The target is large ribosomal subunit protein uL29 from Chloroflexota.

Target sequence: MYSAELRAMSDDELGDKLEELKQDMLTMRLNYSIGELTDTSEFKKSRRTIARIETILRQRQLAAQVASEES

Starting nanobody, numbered sequentially along the chain: QVQLQESGGGLVQAGGSLRVSCAASGRTSSIRNMAWFRQAPGKEREFLAAMTRSGMTLYGDSVRGRFTISRDYAKNSVDLQLDGLRPEDTAVYYCAAILEAGVRIIESTVDYWGQGTQVTVSS

Folding the sequences together gives this model.
């Protein structure tokens, strides 16, 4: 499900989402460490989503390279 | 600019529930974080909950497990569900918008405040 939703996005959309998640992760870390915030499950979900986006983008880069070499 | 409008406050008995909503208008695309604070009489504003643009959520220790922040995309609002209300939850509840990512969510980093909605919990 998560992977299918992300795979429907363009490279530009994925890049924007990646940057947004990285910046929001910074916000979470700044607020997590001072003891005012308690829900660490969002860190785990966000790290997984970031990893999936990076995987999808790499897979697309490799597929584009293979297609170019075959033509 | 950004305008924030809270709604949903009122009087409720202890143990009851309320949902407060914050509707944002204006340059809402510039908002990176939406947050809820409250201020009881004679006290400092207290952080309750926040949501980042990507939907990550943060809760203050005093309300963890009782309050739930959510986004209503149809209304373009950020809501706070207040459950298990106690008389000490009586306060003015404020919506806050923060335009910068990667900052502490505290009173001094808030860029725009709503006018507040009163929540009163009777014993």
């Amino acid at each position: 499900m998560y992977s299918a939703e992300l795979r429907a996005m363009s490279d530009d959309e994925l890049g924007d989402k990646l940057e947004e998640l990285k910046q929001d992760m910074l916000t979470m870390r700044l607020n997590y460490s001072i003891g005012e915030l308690t829900d660490t499950s969002e860190f785990k979900k966000s790290r997984r989503t970031i990893a999936r986006i990076e995987t999808i983008l790499r897979q697309r880069q490799l597929a584009a390279q293979v297609a170019s070499e075959e033509s | 600019q950004v305008q924030l409008q809270e709604s949903g406050g009122g009087l409720v008995q202890a143990g009851g529930s309320l949902r407060v909503s914050c509707a944002a208008s204006g340059r809402t695309s510039s908002i990176r974080n939406m947050a809820w604070f409250r201020q009881a009489p004679g006290k400092e504003r207290e952080f309750l909950a926040a949501m980042t643009r990507s939907g990550m959520t943060l809760y203050g220790d005093s309300v963890r497990g009782r309050f739930t922040i959510s986004r209503d995309y149809a209304k373009n609002s950020v809501d706070l569900q207040l459950d298990g209300l106690r008389p000490e939850d009586t306060a003015v509840y404020y919506c806050a918008a923060i335009l910068e990512a990667g900052v502490r969510i505290i009173e001094s980093t808030v860029d725009y405040w709503g006018q507040g909605t009163q929540v009163t919990v009777s014993s």

All structures and binding changes here are computed predictions, not laboratory measurements.

Trial 1 makes Gly102→Phe + Arg104→Lys in CDR3 of the template, the best design so far. Gly102's backbone hydrogen-bonds to target Thr27, and Arg104 grazes target Leu30, Asn31 and Ile34. Is predicted binding stronger or weaker?

Result: Neither; about equal, so the template stays. Phe102 keeps the bond and meets target Leu26, and Lys104 rests on Leu30. Binder Ile105 loses its packing on target Thr27, perhaps offsetting these gains.

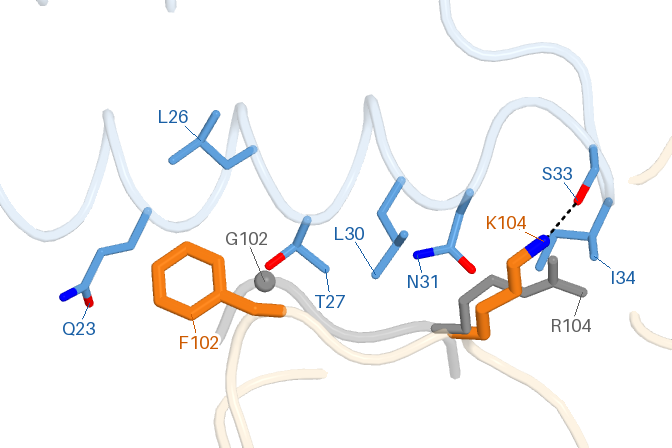
Gly102→Phe + Arg104→Lys near target Leu26, Thr27 and Leu30, with old side chains gray, new ones orange and target residues blue. Each close-up shows one of several predicted models, with close polar atoms joined by dashes; the discussion ignores those that don't recur across predictions.

Trial 2 is Arg53→Ser + Val103→Ile. Arg53, in CDR2, lies against target Glu20, and Val103's backbone bonds to target Asn31. Does predicted affinity improve?

Result: No, it is about equal. Ser53 hydrogen-bonds to target Glu20 and Ile103 keeps the backbone bond, suggesting that neither original side chain is essential.

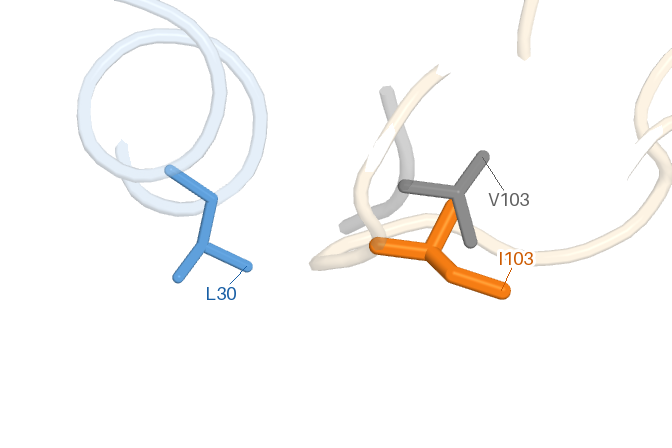
Val103→Ile beside target Leu30.

Trial 3 is Arg32→Tyr + Tyr59→Leu + Gly102→Pro + Ile105→Asn. Arg32, in CDR1, forms a salt bridge with target Asp24, and Tyr59 skims target Glu36 and Thr38. The backbones of Gly102 and Ile105 bond to target Thr27 and Asn31 respectively, and Ile105 packs against both. How would this variant fare in the model?

Result: Likely far worse than the template, with no reliable pose. Losing the bridge, constraining CDR3 or making position 105 polar could each contribute.

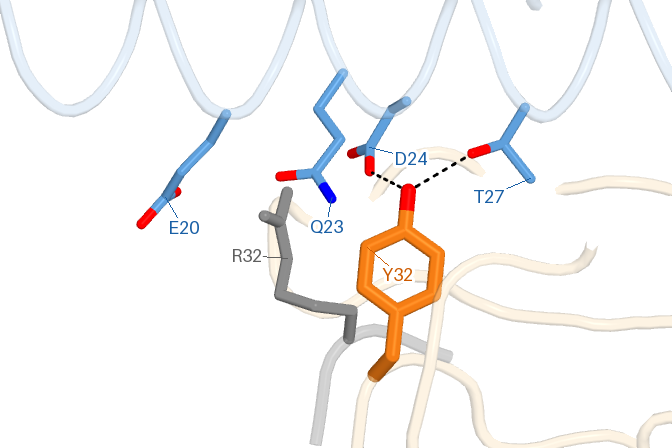
Arg32→Tyr near target Gln23 and Asp24.

Trial 4 is Leu58→Asn + Gly102→Arg. Leu58, in CDR2, nestles against target Met28, Asn31 and Leu37, while Gly102 bonds to target Thr27. Is predicted binding preserved?

Result: No, it is reduced, and the pose is uncertain. Polar asparagine may suit that largely greasy patch poorly, though the arginine could also be responsible.

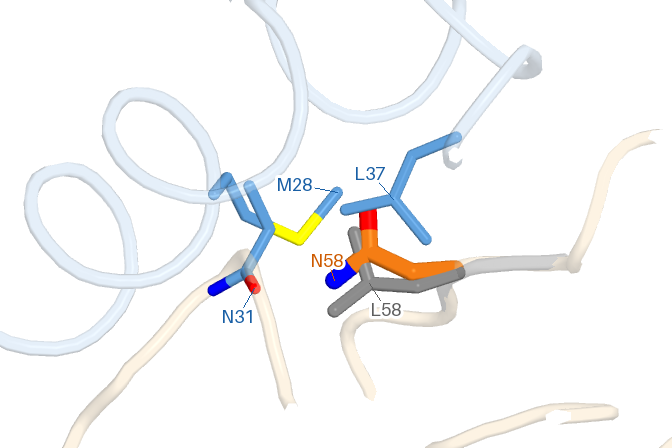
Leu58→Asn overlaid on the template's pose, with target Met28, Asn31 and Leu37.

Trial 5 is Leu58→Val + Ile106→Asn. Leu58 covers the same patch, while Ile106 has no lasting target contact. What would you anticipate for predicted binding?

Result: Essentially no change. Val58 keeps target Met28 and Asn31 and trades Leu37 for Tyr32, so a smaller hydrophobic residue seems adequate. Asn106 makes no steady contact either.

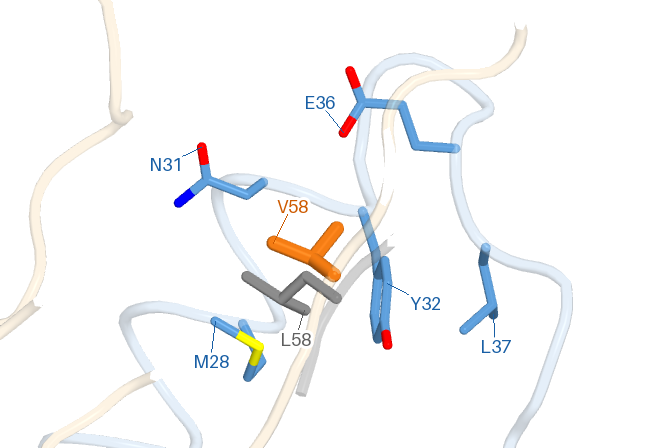
Leu58→Val among target Met28, Asn31, Tyr32 and Leu37.

Trial 6 is Thr57→Leu + Tyr59→Lys, in CDR2. Thr57 only brushes target Met28 and Asp39, as Tyr59 does target Glu36 and Thr38. Is this expected to enhance or reduce affinity?

Result: Expected to do neither. Leu57 remains peripheral. Lys59 forms a backbone bond with target Glu36 and leans on Thr38, without evident benefit.

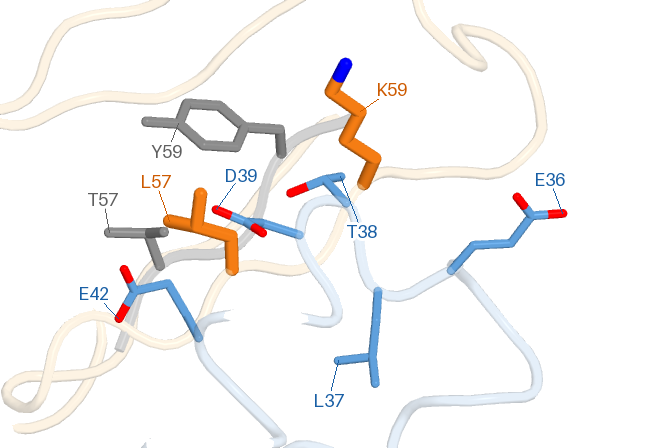
Thr57→Leu + Tyr59→Lys beside target Glu36, Leu37 and Thr38.

Trial 7 is Met56→Tyr + Arg104→Pro. Met56, in CDR2, sits on target Asp24, Met25 and Met28, and Arg104 lightly touches target Leu30, Asn31 and Ile34. Is predicted binding stronger or weaker?

Result: Stronger, and this becomes the template. Tyr56 spans target Leu21, Met28, Glu42 and Ser46, and Pro104 lies on Leu30. Binder Ser54 and Thr57 gain hydrogen bonds to target Glu20 and Glu42, while binder Arg32 loses its salt bridge and two CDR3 backbone bonds change partners. The ring's broader reach or proline's stiffening of the loop may help.

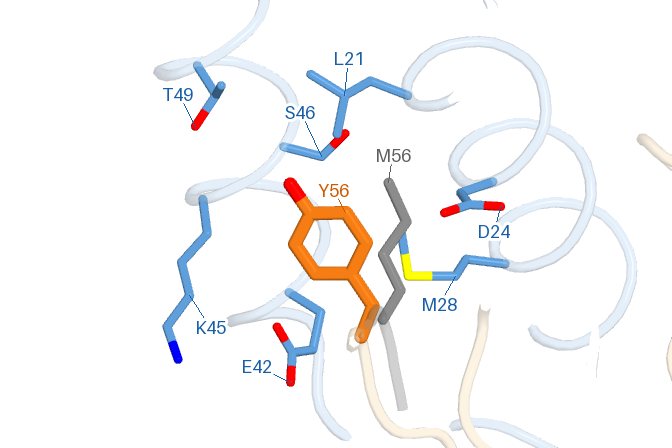
Met56→Tyr among target Leu21, Met28, Glu42 and Ser46.

Trial 8 is Tyr56→Pro + Val103→Phe. Tyr56 holds those four contacts, and Val103's backbone now bonds to target Thr27. Does predicted affinity improve?

Result: No, it is poorer, with no dependable pose. Proline may distort CDR2, or phenylalanine may crowd the target helix.

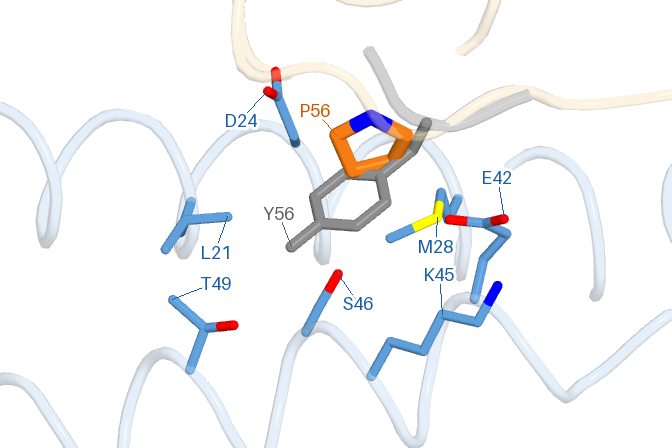
Tyr56→Pro near target Leu21, Met28 and Glu42.

Trial 9 is Tyr56→Ser + Gly102→His. Tyr56 reaches from target Leu21 and Met28 to Glu42 and Ser46, and Gly102's backbone now bonds to target Gln23. How would this variant fare in the model?

Result: Likely on par with the template. Ser56 hydrogen-bonds to target Asp24 and touches Glu42, while His102 meets Leu26. These contacts may compensate for the ring, which appears dispensable here.

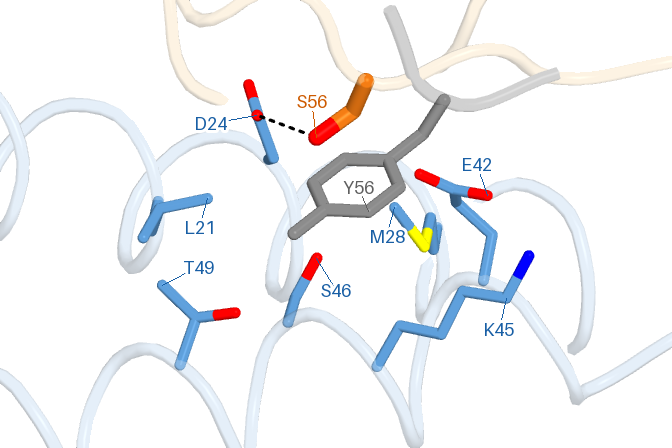
Tyr56→Ser near target Asp24 and Glu42.

Trial 10 is Asn33→Gln + Ile105→Tyr. Asn33, in CDR1, grazes target Asp24 and Thr27. Ile105 rests on target Thr27 and bonds through its backbone to Asn31. Is predicted binding preserved?

Result: No, it is greatly reduced, and no convincing pose emerges. Both replacements are larger, so either may overfill the space near target Thr27.

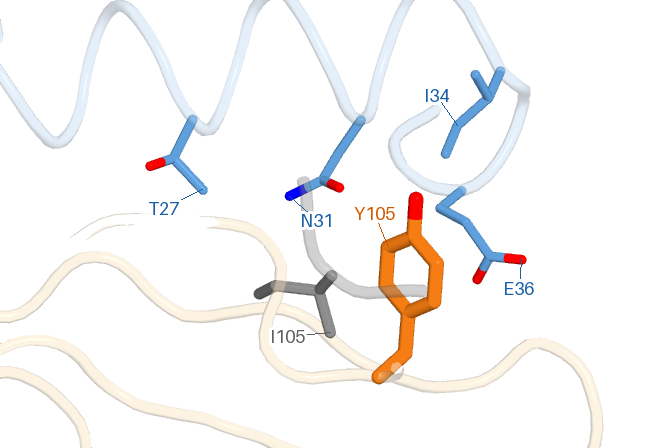
Ile105→Tyr near target Thr27 and Asn31.

Trial 11 is Ser54→Pro + Gly102→His. Ser54, in CDR2, hydrogen-bonds to target Glu20 and Asp24 through both backbone and side chain, and Gly102 bonds to target Gln23. What would you anticipate for predicted binding?

Result: A large decline, with the pose unresolved. His102 was tolerated in trial 9, which points to proline: it has neither a hydroxyl nor a backbone NH to offer these acids.

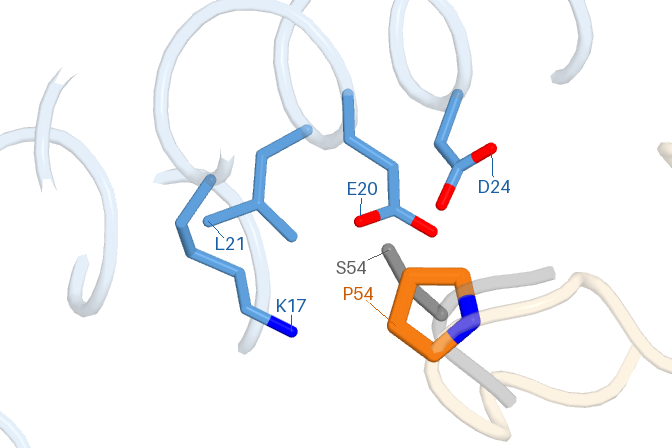
Ser54→Pro beside target Glu20 and Asp24.

Trial 12 is Asn33→Lys + Leu58→Arg. Asn33 skirts target Asp24 and Thr27, and Leu58 covers target Met28, Asn31 and Leu37. Is this expected to enhance or reduce affinity?

Result: Expected to reduce it sharply, leaving no trustworthy pose. Burying a charge against methionine and leucine is probably costly, and lysine may be too long for position 33.

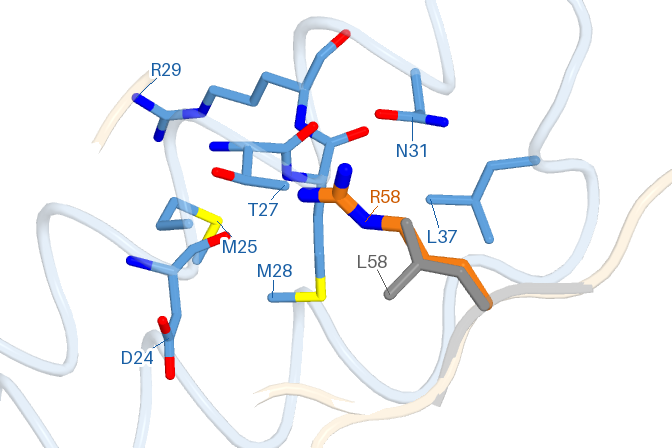
Leu58→Arg overlaid on the template's pose, with target Met28, Asn31 and Leu37.

Trial 13 is Asn33→Arg + Arg53→Gly + Ser54→Met + Leu58→Gln. On the target, Asn33 brushes Asp24 and Thr27, Arg53 touches Glu20, Ser54 bonds to Glu20 and Asp24, and Leu58 covers the Met28 patch. Is predicted binding stronger or weaker?

Result: Much weaker, without a credible pose. The missing hydroxyl at 54 and polar residue at 58 are plausible causes, but four substitutions prevent assigning blame.

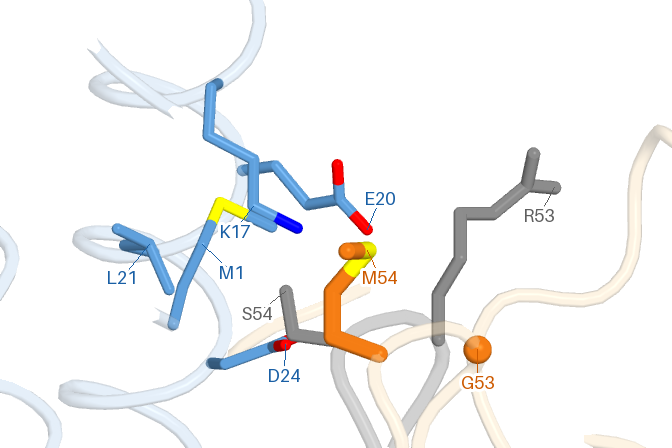
Arg53→Gly + Ser54→Met overlaid on the template's pose, with target Glu20, Leu21 and Asp24.

Trial 14 is Tyr56→Phe + Pro104→Ile. Tyr56 contacts target Leu21, Met28, Glu42 and Ser46, and Pro104 contacts target Leu30. Does predicted affinity improve?

Result: No, it is about equal. Phe56 keeps all four partners and adds target Asp24, while Ile104 adds Asn31 and Ile34. Neither the tyrosine hydroxyl nor proline's rigidity seems required.

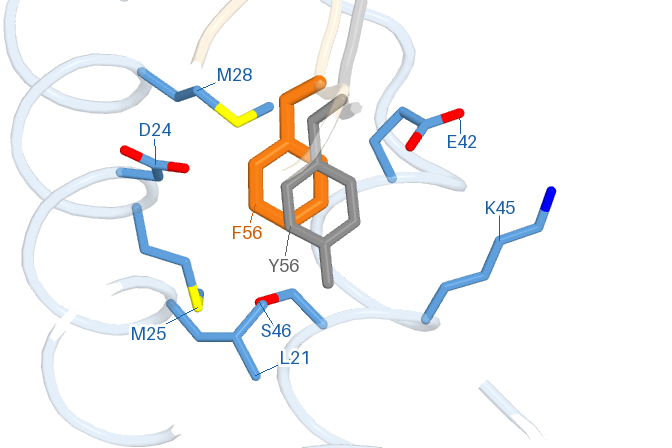
Tyr56→Phe among target Leu21, Asp24, Met28 and Glu42.

Trial 15 is Ser54→Thr + Pro104→Ile. Ser54 bonds to target Glu20 and Asp24, and Pro104 sits on target Leu30. How would this variant fare in the model?

Result: Likely worse than the template. Thr54 keeps the bonds to target Asp24 and packs against Glu20 and Leu21, while Ile104 shifts to Ile34. Binder Arg32 regains its salt bridge, but binder Thr57, Asp61 and Arg64 lose hydrogen bonds. A shifted fit may matter more than either side chain.

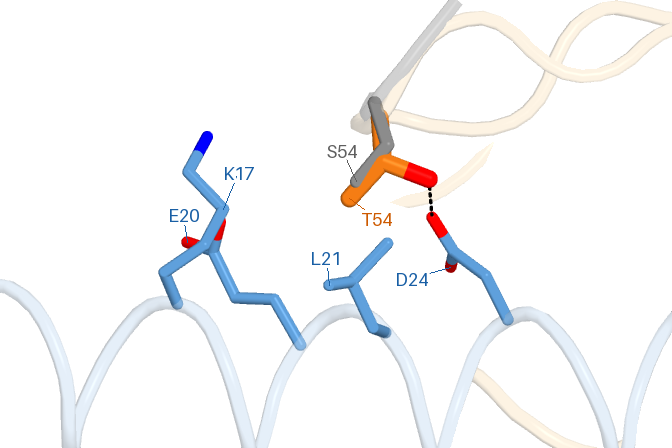
Ser54→Thr beside target Glu20, Leu21 and Asp24.

Trial 16 is Tyr56→Asn + Ile105→Ser. Tyr56 spans target Leu21, Met28, Glu42 and Ser46, and Ile105 engages target Thr27 and Asn31. Is predicted binding preserved?

Result: No, it falls steeply, and the pose is unreliable. Position 56 accepted a small polar residue in trial 9, so losing isoleucine's nonpolar packing is the likelier cause.

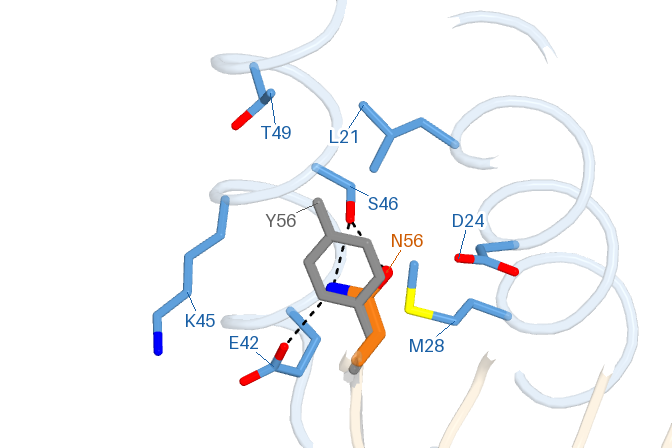
Tyr56→Asn near target Leu21, Met28 and Glu42.

Trial 17 is Arg53→Phe + Tyr59→Val. Arg53 lies against target Glu20, and Tyr59 skims target Glu36 and Leu37. What would you anticipate for predicted binding?

Result: A large improvement, making this the template. Phe53 stays on target Glu20 and adds a backbone bond to Asp24, while Val59 just brushes Leu37. Binder Ser54 releases target Glu20, binder Leu58 reaches target Tyr32, and framework Asp61 gains a backbone bond with target Glu36. Trimming position 59 may let the framework settle closer, though neither substitution is tested alone.

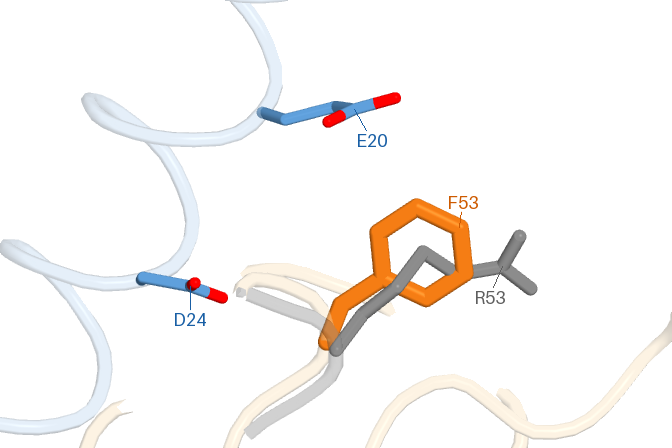
Arg53→Phe beside target Glu20 and Asp24.

Trial 18 is Phe53→Pro + Leu58→Ile. Phe53 engages target Glu20 and Asp24, and Leu58 covers target Met28, Asn31, Tyr32 and Leu37. Is this expected to enhance or reduce affinity?

Result: Expected to reduce it. Pro53, lacking a backbone NH, loses the bond to target Asp24, and Ile58 keeps only target Met28 and Asn31. Binder Asp61 also releases target Glu36. Any of these losses could contribute.

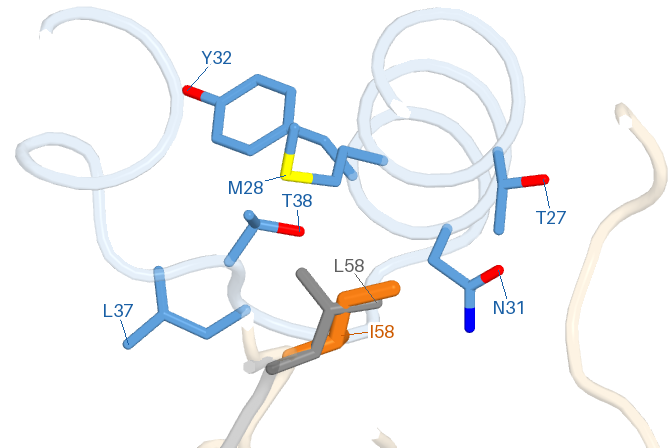
Leu58→Ile near target Met28, Asn31, Tyr32 and Leu37.

Trial 19 is Thr52→Leu + Ser54→Thr + Leu58→Met + Val103→Gln. Thr52 and Ser54 hydrogen-bond to target Asp24, Leu58 covers the Met28 patch, and Val103's backbone bonds to target Thr27. Is predicted binding stronger or weaker?

Result: Stronger, and this becomes the template. Leu52 trades its hydrogen bond for packing that extends to target Met28. Thr54 still bonds to target Asp24 and adds contact with Glu20 and Leu21, Met58 covers Met28, Asn31 and Leu37, and Gln103 keeps the backbone bond. Binder Tyr56 leaves target Met28 and bonds to Thr49. Better nonpolar packing may explain the gain, but Thr54's showing in trial 15 suggests that context matters.

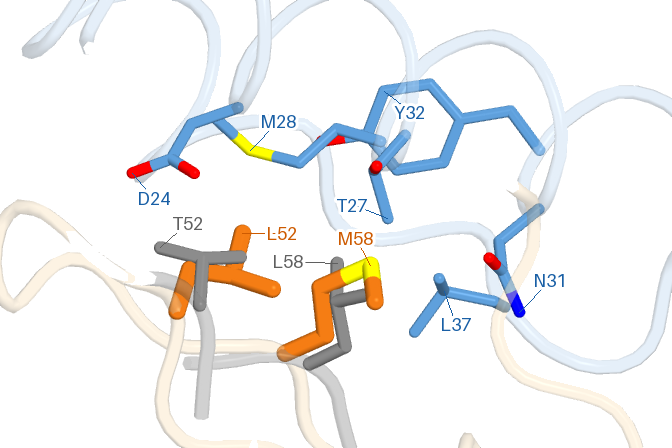
Thr52→Leu + Leu58→Met around target Asp24, Met28, Asn31 and Leu37.

The best design overall combines trials 7, 17 and 19, and is predicted to bind far better than the start, with a confidently modelled interface.

Final sequence: QVQLQESGGGLVQAGGSLRVSCAASGRTSSIRNMAWFRQAPGKEREFLAAMLFTGYTMVGDSVRGRFTISRDYAKNSVDLQLDGLRPEDTAVYYCAAILEAGQPIIESTVDYWGQGTQVTVSS

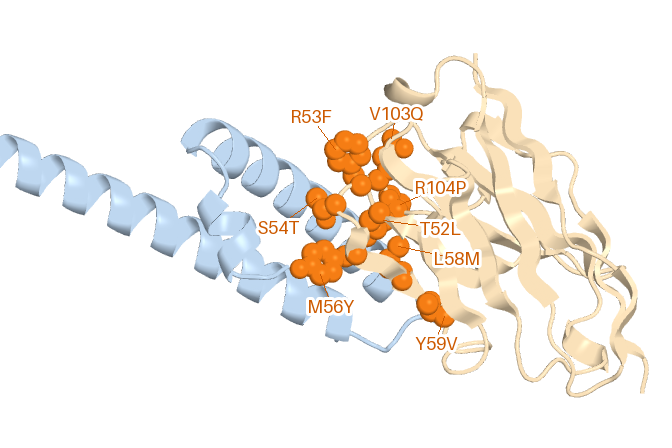
The final complex, with the target pale blue, the binder pale orange and side chains that differ from the start as orange spheres.

The predictions favor an interface led by CDR2. Target Asp24 takes hydrogen bonds from the binder's backbone at 53 and 54 and from a small hydroxyl side chain at 54. The target's Met28 and Leu37 patch suits a hydrophobic residue at binder position 58, with Leu52 alongside. Binder Phe53 and Val59 are favored as a pair. Position 56 accepts tyrosine, phenylalanine or serine, while binder Thr57 bonds to target Glu42 and framework Asp61 holds the target's Glu36 to Thr38 loop. In CDR3, the predictions favor keeping Ile105 against target Thr27 and Asn31, with more freedom at 103 and 104.

They disfavor proline at binder positions 53, 54, 56 and 102, polar or charged residues at 58, longer side chains at 33, and replacing Ile105, although each was tried only alongside other substitutions.